The starting design was a 63-residue minibinder with three helices, modelled against a lipocalin-like domain-containing protein from Flavobacteriales.

Target: MRHLIPIIAAILFFSSCDSSKMKETPTSQFVGTWKLTDRGMFDGIEMKVSQNDKGEIKGVVTRLNDDKYVQMFMEEGDLLLSGVKRNSNFEFVVSEKKIAAPLFSAYGQGTTNEFKATFKNENTILLGGKGQSGSYVRVNSTSN

Starting design: MKKLSKREKFIQLFEEFFKKKPPLREKYLKLLSGEPISEEDLEELDEALEEFKEEVKKVFEEN

A model of the two together, with the target as the first chain:
Amino acid sequence: MRHLIPIIAAILFFSSCDSSKMKETPTSQFVGTWKLTDRGMFDGIEMKVSQNDKGEIKGVVTRLNDDKYVQMFMEEGDLLLSGVKRNSNFEFVVSEKKIAAPLFSAYGQGTTNEFKATFKNENTILLGGKGQSGSYVRVNSTSN
Amino acid sequence: MKKLSKREKFIQLFEEFFKKKPPLREKYLKLLSGEPISEEDLEELDEALEEFKEEVKKVFEEN
Repeated sequence: MRHLIPIIAAILFFSSCDSSKMKETPTSQFVGTWKLTDRGMFDGIEMKVSQNDKGEIKGVVTRLNDDKYVQMFMEEGDLLLSGVKRNSNFEFVVSEKKIAAPLFSAYGQGTTNEFKATFKNENTILLGGKGQSGSYVRVNSTSN
Repeated sequence: MKKLSKREKFIQLFEEFFKKKPPLREKYLKLLSGEPISEEDLEELDEALEEFKEEVKKVFEEN
């Protein structure tokens, strides 16, 4: 009966792993201060993400990086994270505004980038998309 | 909150400068959207940006 034991163990293993009464990432987990990381010329920009009374999530720039194009087109207080939508228990789509959005619209182009977003943990949001994947990494929002 | 006057003028000047340079404009839109751009294209954009900055300086110095 040498192969019955592996089969029974495999079945019990799958049943244990398939417990579907799973948690979901709360949408409020986006709230906080985040740093754009592994984002090329946008690397190091910080934003404060908040949720309003309607449950809408938005993020505004709180710190720029030293990139010359960022310094030319972006200011603190700019809307950067314009929206978040849930796809599943653990996956979201985030809408991120392009810098110099009026320039894009003048040439008939979209003014936002959309990324798939998943939490690696409470402090790291992994972004999936064309060109750059990157992440948002939570930063301490203590006063300076 | 800041008022939008200076940045709107800057963006207008930028658009007017690059309107006459369609290949550079396309490269700037890729860069500003976060799309990958080659080192050679980035160097070309940086040179054009320096020309643009010089024109902006002249505009402000001639107030």

The binder's first helix lay against target Met72, Phe73 and Leu103. Its second set leucines against a hydrophobic patch that included target Met41, Ile99 and Phe104, and its third met target Lys68 and Tyr69. Each round edited the incumbent, the best design so far. All structures and binding effects here came from computation, not experiment.

## Round 1: F10N

Binder Phe10, in the first helix, rested against target Met72 and Phe73. Asparagine ranked higher and was kept. It preserved both contacts and hydrogen-bonded to the Met72 backbone, which may explain the gain, though contacts also shifted elsewhere.

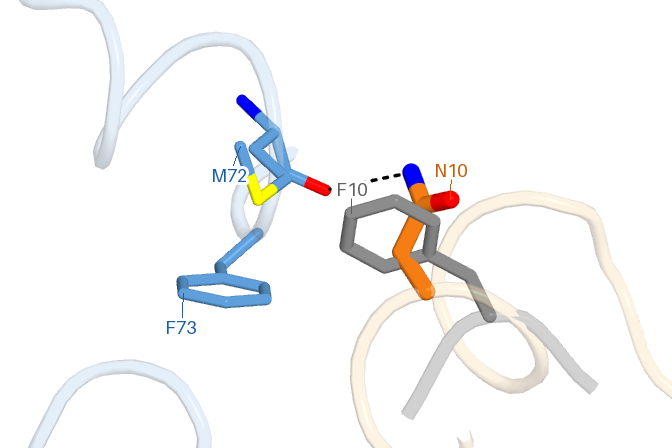
F10N beside target Met72 and Phe73, with the old side chain gray, the new one orange and target residues blue. The close-ups each come from a single predicted structure, whose polar contacts are dashed; the text follows the consensus of the predictions, so the two can differ.

## Round 2: F14Y+L29R+L32V

Binder Phe14 touched target Tyr69, Phe73 and Leu103, binder Leu29 met Leu103 and Phe104, and binder Leu32 met Tyr69, Phe73, Ile99 and Phe104. The combination ranked far worse. Arg29 lost target Leu103, Tyr14 lost Tyr69, and Val32 traded Tyr69 and Phe73 for Met41. Thinner hydrophobic packing was a plausible cause, but no single edit could be blamed.

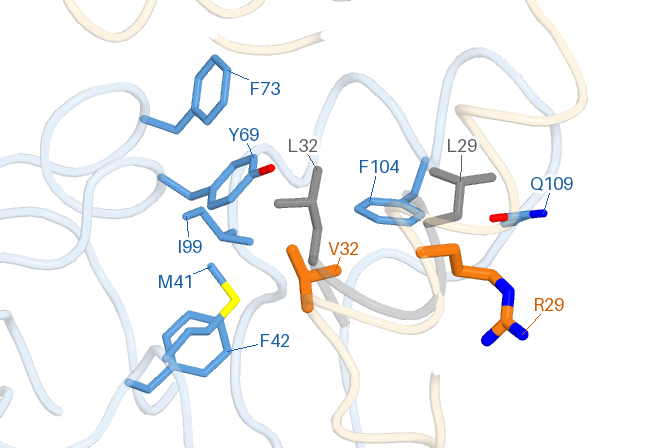
L29R+L32V near target Tyr69, Phe73, Ile99 and Phe104.

## Round 3: L29R+G34L+L45H

Binder Leu29 sat on target Leu103 and Phe104, while the binder's Gly34 grazed target Phe42 and Gln132 and its Leu45 grazed Tyr69. This set came out far behind in the prediction. The binder could not be placed reliably, leaving no contacts to interpret.

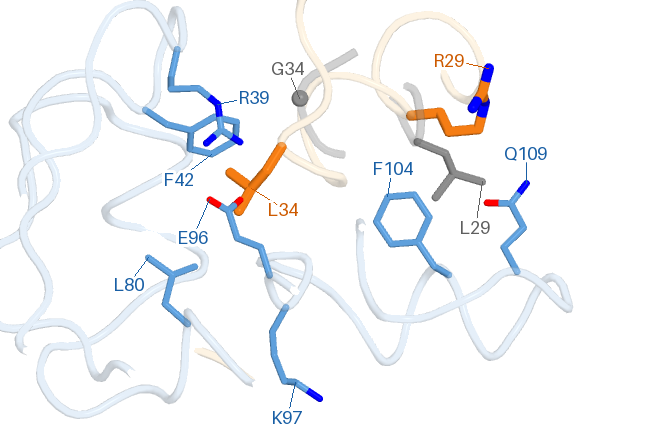
L29R+G34L near target Arg39, Phe42 and Phe104.

## Round 4: G34Y

Gly34, in the binder loop after the second helix, only brushed target Phe42 and Gln132. Tyrosine was computed to be unfavorable. It reached target Arg39 and Phe42, but binder Ser33 lost a backbone hydrogen bond to target Asn113, and binder Leu32 lost Phe73. The ring may have displaced its neighbors.

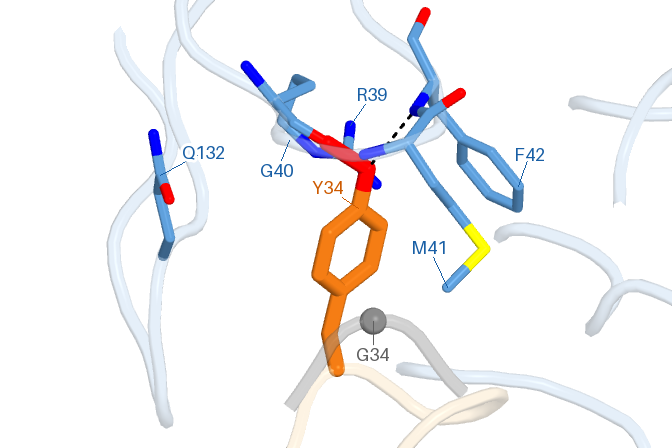
G34Y with target Arg39, Phe42 and Gln132.

## Round 5: L31A

Binder Leu31, in the second helix, leaned on target Met41 and Tyr69. Trimming it was predicted to destabilize the complex. Alanine scarcely reached Met41 and missed Tyr69, suggesting that leucine's nonpolar bulk had been useful.

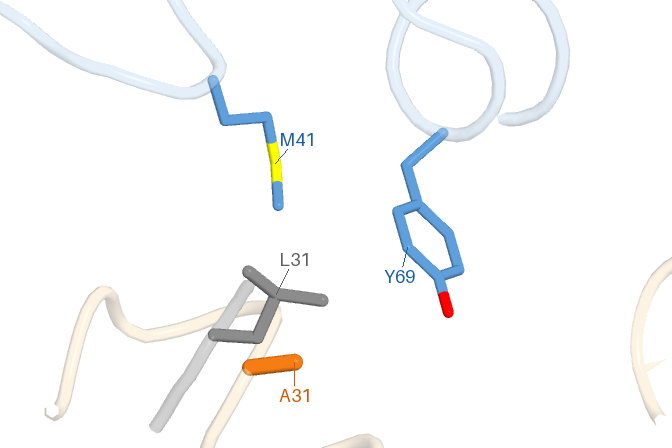
L31A beside target Met41 and Tyr69.

## Round 6: S33P+L45G+D46E

Binder Ser33 contacted target Lys98, Phe104 and Asn113. In the third helix, Leu45 skimmed target Tyr69 and Asp46 formed a salt bridge with target Lys68. The variant ranked far lower, with no dependable binding geometry. Proline and glycine can both disrupt helices, a possible cause that this round could not isolate.

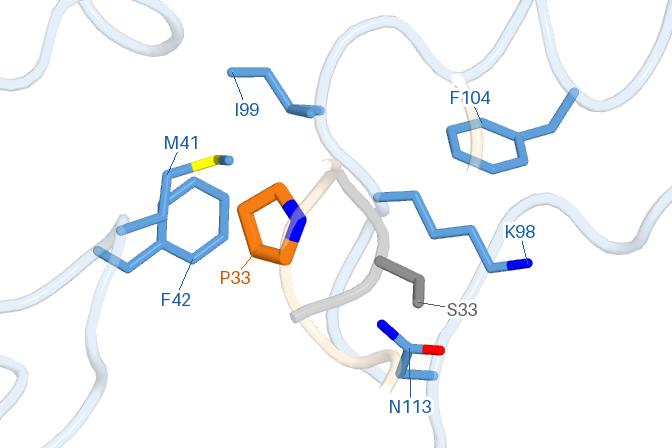
S33P near target Lys98, Phe104 and Asn113.

## Round 7: R25I+L49V+F52L

Binder Arg25 lay against target Tyr107, binder Leu49 against Lys68 and Tyr69, and binder Phe52 against Met72. The three edits ranked far worse than the incumbent. No trustworthy arrangement emerged, so the idea that shorter side chains left gaps remained a guess.

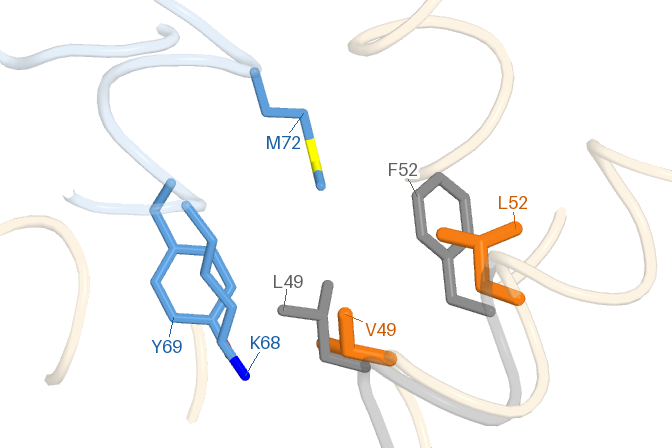
L49V+F52L with target Lys68, Tyr69 and Met72.

## Round 8: L29K

From the binder's second helix, Leu29 covered target Leu103 and Phe104. Lysine came out behind in the prediction. It kept Phe104, reached target Tyr107 and hydrogen-bonded to Gln109, but gave up Leu103. A charge probably suited this oily patch poorly, consistent with both combinations containing L29R.

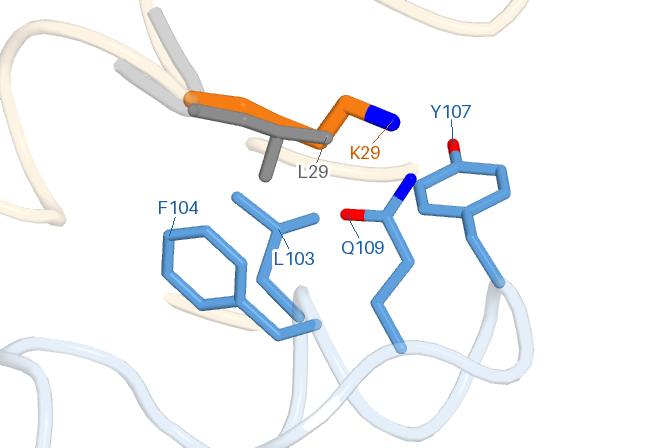
L29K among target Leu103, Phe104, Tyr107 and Gln109.

## Round 9: G34E

Binder Gly34 still made only glancing contact with target Phe42 and Gln132. Glutamate was predicted to stabilize the complex and joined N10 in the incumbent. It lay against Phe42 and formed a salt bridge with target Arg39. That pairing, unavailable to tyrosine or leucine, apparently outweighed repulsion from nearby target Glu96.

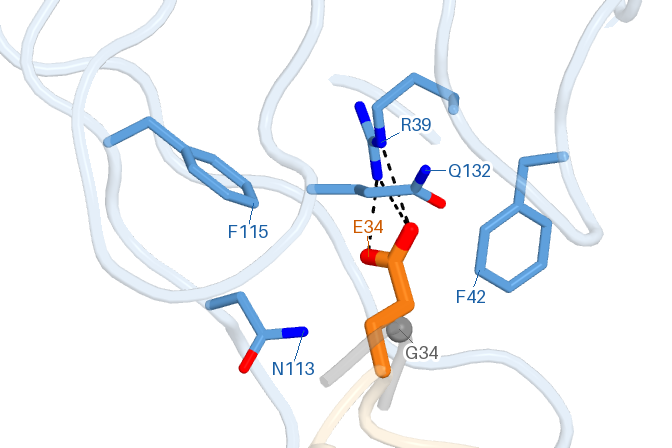
G34E near target Arg39, Phe42 and Gln132.

## Round 10: R7K+R25P+L31Y

Binder Arg7 ran along target Phe73, Met74 and Glu75 and formed a salt bridge with Asp78. Binder Arg25 touched target Tyr107, and binder Leu31 touched Met41 and Tyr69. Together the edits were computed to be strongly unfavorable. The binder's placement was uncertain, though proline within the second helix was one suspect.

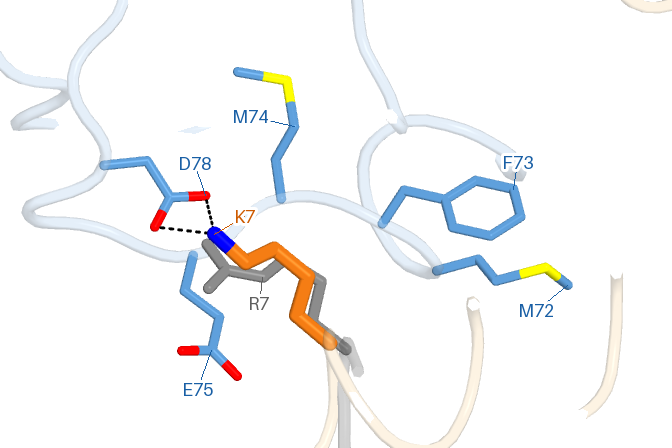
R7K with target Phe73, Met74, Glu75 and Asp78.

## Round 11: L32I

Binder Leu32 nestled among target Met41, Tyr69, Phe73, Ile99 and Phe104. Its isomer ranked far lower. Isoleucine lost Tyr69 and Phe73, just as valine had in round 2. Both branch next to the backbone, so leucine's shape seemed to matter as well as its hydrophobicity.

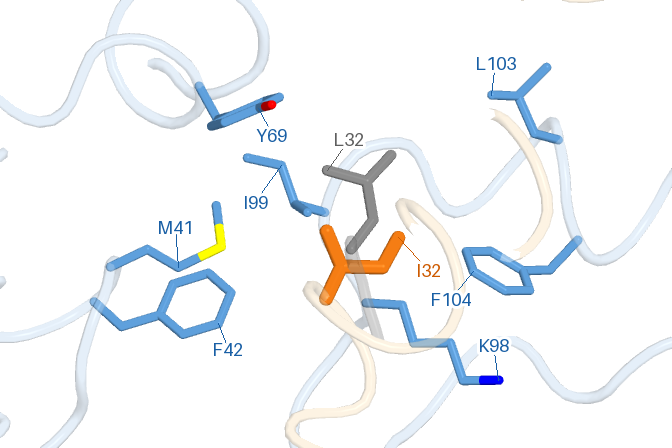
L32I among target Met41, Tyr69, Ile99 and Phe104.

## Round 12: S33Y

Ser33, at the end of the binder's second helix, touched target Lys98 and Phe104. With tyrosine, the design came out far behind in the prediction and had no reliable docked position. There may have been too little room for a ring.

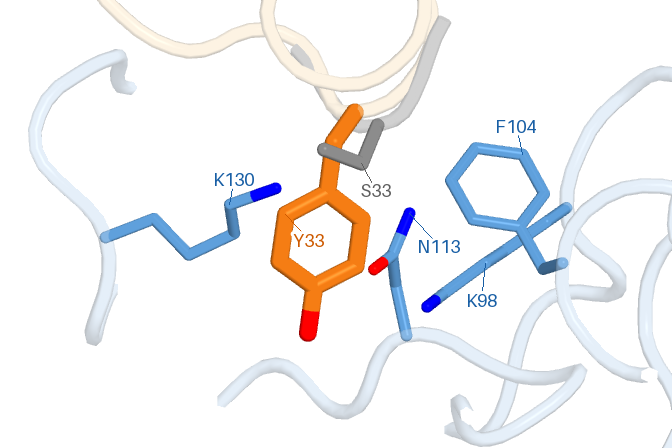
S33Y near target Lys98, Phe104 and Asn113.

## Round 13: D46R

Binder Asp46 was paired with target Lys68. Reversing its charge was predicted to destabilize the complex. Arginine found no lasting partner, and binder Leu49 also lost Lys68. Replacing a salt bridge with like charges was the likely cost.

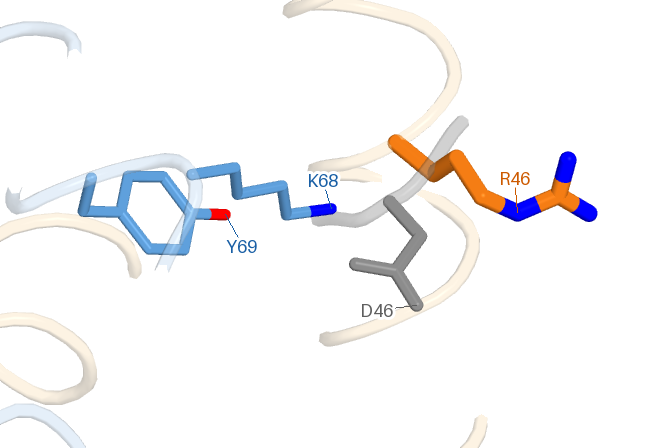
D46R beside target Lys68 and Tyr69.

## Round 14: R7S+E15M+L49F

Binder Arg7 contacted target Phe73 through Glu75 and paired with Asp78. Binder Glu15 touched target Leu103 and hydrogen-bonded to Tyr107, while binder Leu49 met Lys68 and Tyr69. The trio ranked far better, and all three edits were carried forward.

Ser7 gave up the salt bridge but retained a backbone hydrogen bond to target Glu75. Met15 settled on target Pro102 and Leu103, and Phe49 added target Met72 and Phe73. Broader hydrophobic coverage plausibly helped, but the edits' separate contributions were unknown.

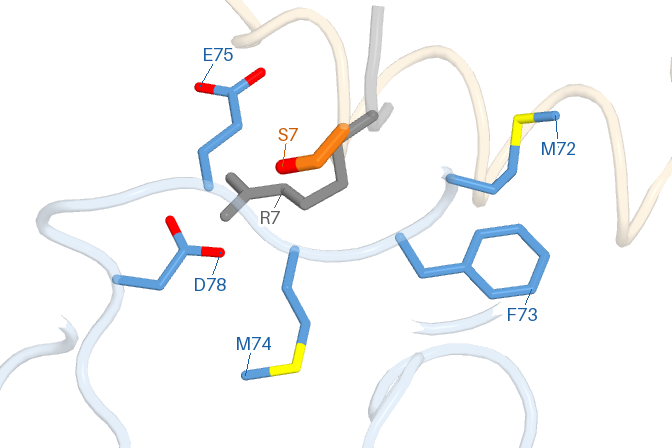
R7S with target Phe73, Met74, Glu75 and Asp78.

## Round 15: S33G

Binder Ser33 now rested on target Phe104 alone. Glycine was computed to be favorable and entered the incumbent. It only brushed target Phe104 and Asn113, while binder Ser7 and Tyr28 gained hydrogen bonds to target Glu75 and Tyr69, respectively. Removing the side chain may have let the binder seat better, consistent with tyrosine's poor showing here.

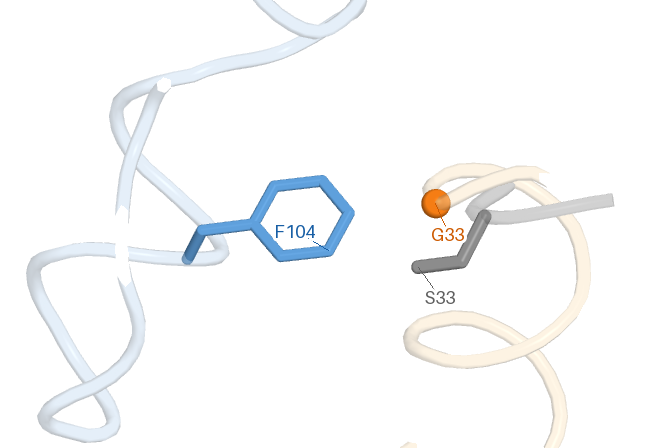
S33G beside target Phe104.

## Round 16: E26Q

Glu26, in the binder's second helix, had no persistent contact with the target. Glutamine ranked about the same, so the incumbent stayed. It found no steady partner either, probably the reason that removing the charge mattered little.

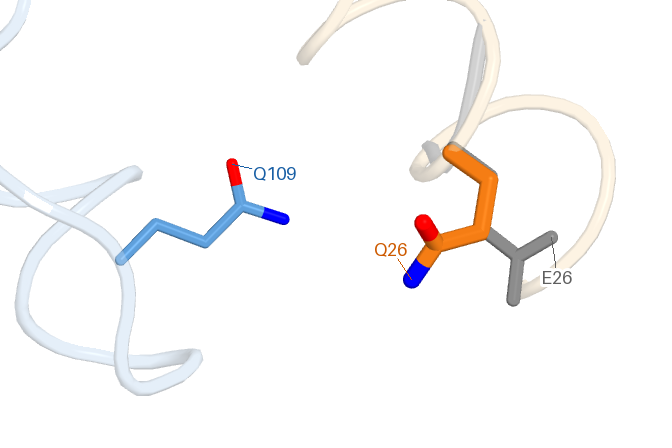
E26Q with target Gln109.

## What this target wants

The best design came from round 15, carried R7S+F10N+E15M+S33G+G34E+L49F, and ranked far better than the start, with a confidently predicted interface.

Final design: MKKLSKSEKNIQLFMEFFKKKPPLREKYLKLLGEEPISEEDLEELDEAFEEFKEEVKKVFEEN

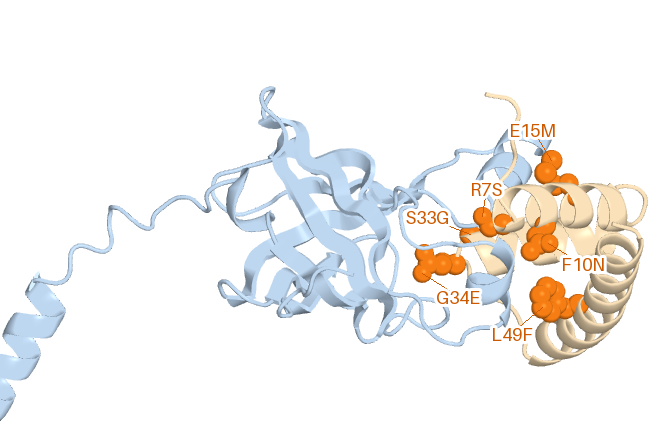
The final complex, with the target pale blue, the binder pale orange and side chains that differ from the start as orange spheres.

The predictions favored a hydrophobic center built on binder Leu29, Leu31 and Leu32, facing target Met41, Tyr69, Ile99, Leu103 and Phe104. Binder Phe14 and Phe52 covered target Phe73 in the final model. Met15 and Phe49 extended the binder's nonpolar surface, although they were favored only as a package with Ser7.

Around that center, the predictions favored polar binder residues with specific partners: asparagine at 10 for the backbone of target Met72, glutamate at 34 for target Arg39, and aspartate at 46 for target Lys68. Binder position 33 fared best as glycine.

On the binder, they argued against a positive charge at 29 or 46, shrinking 31 to alanine, branching near the backbone at 32, and a bulky ring at 33 or 34. Sets that put proline into the second helix also ranked far lower, though proline was never tested alone.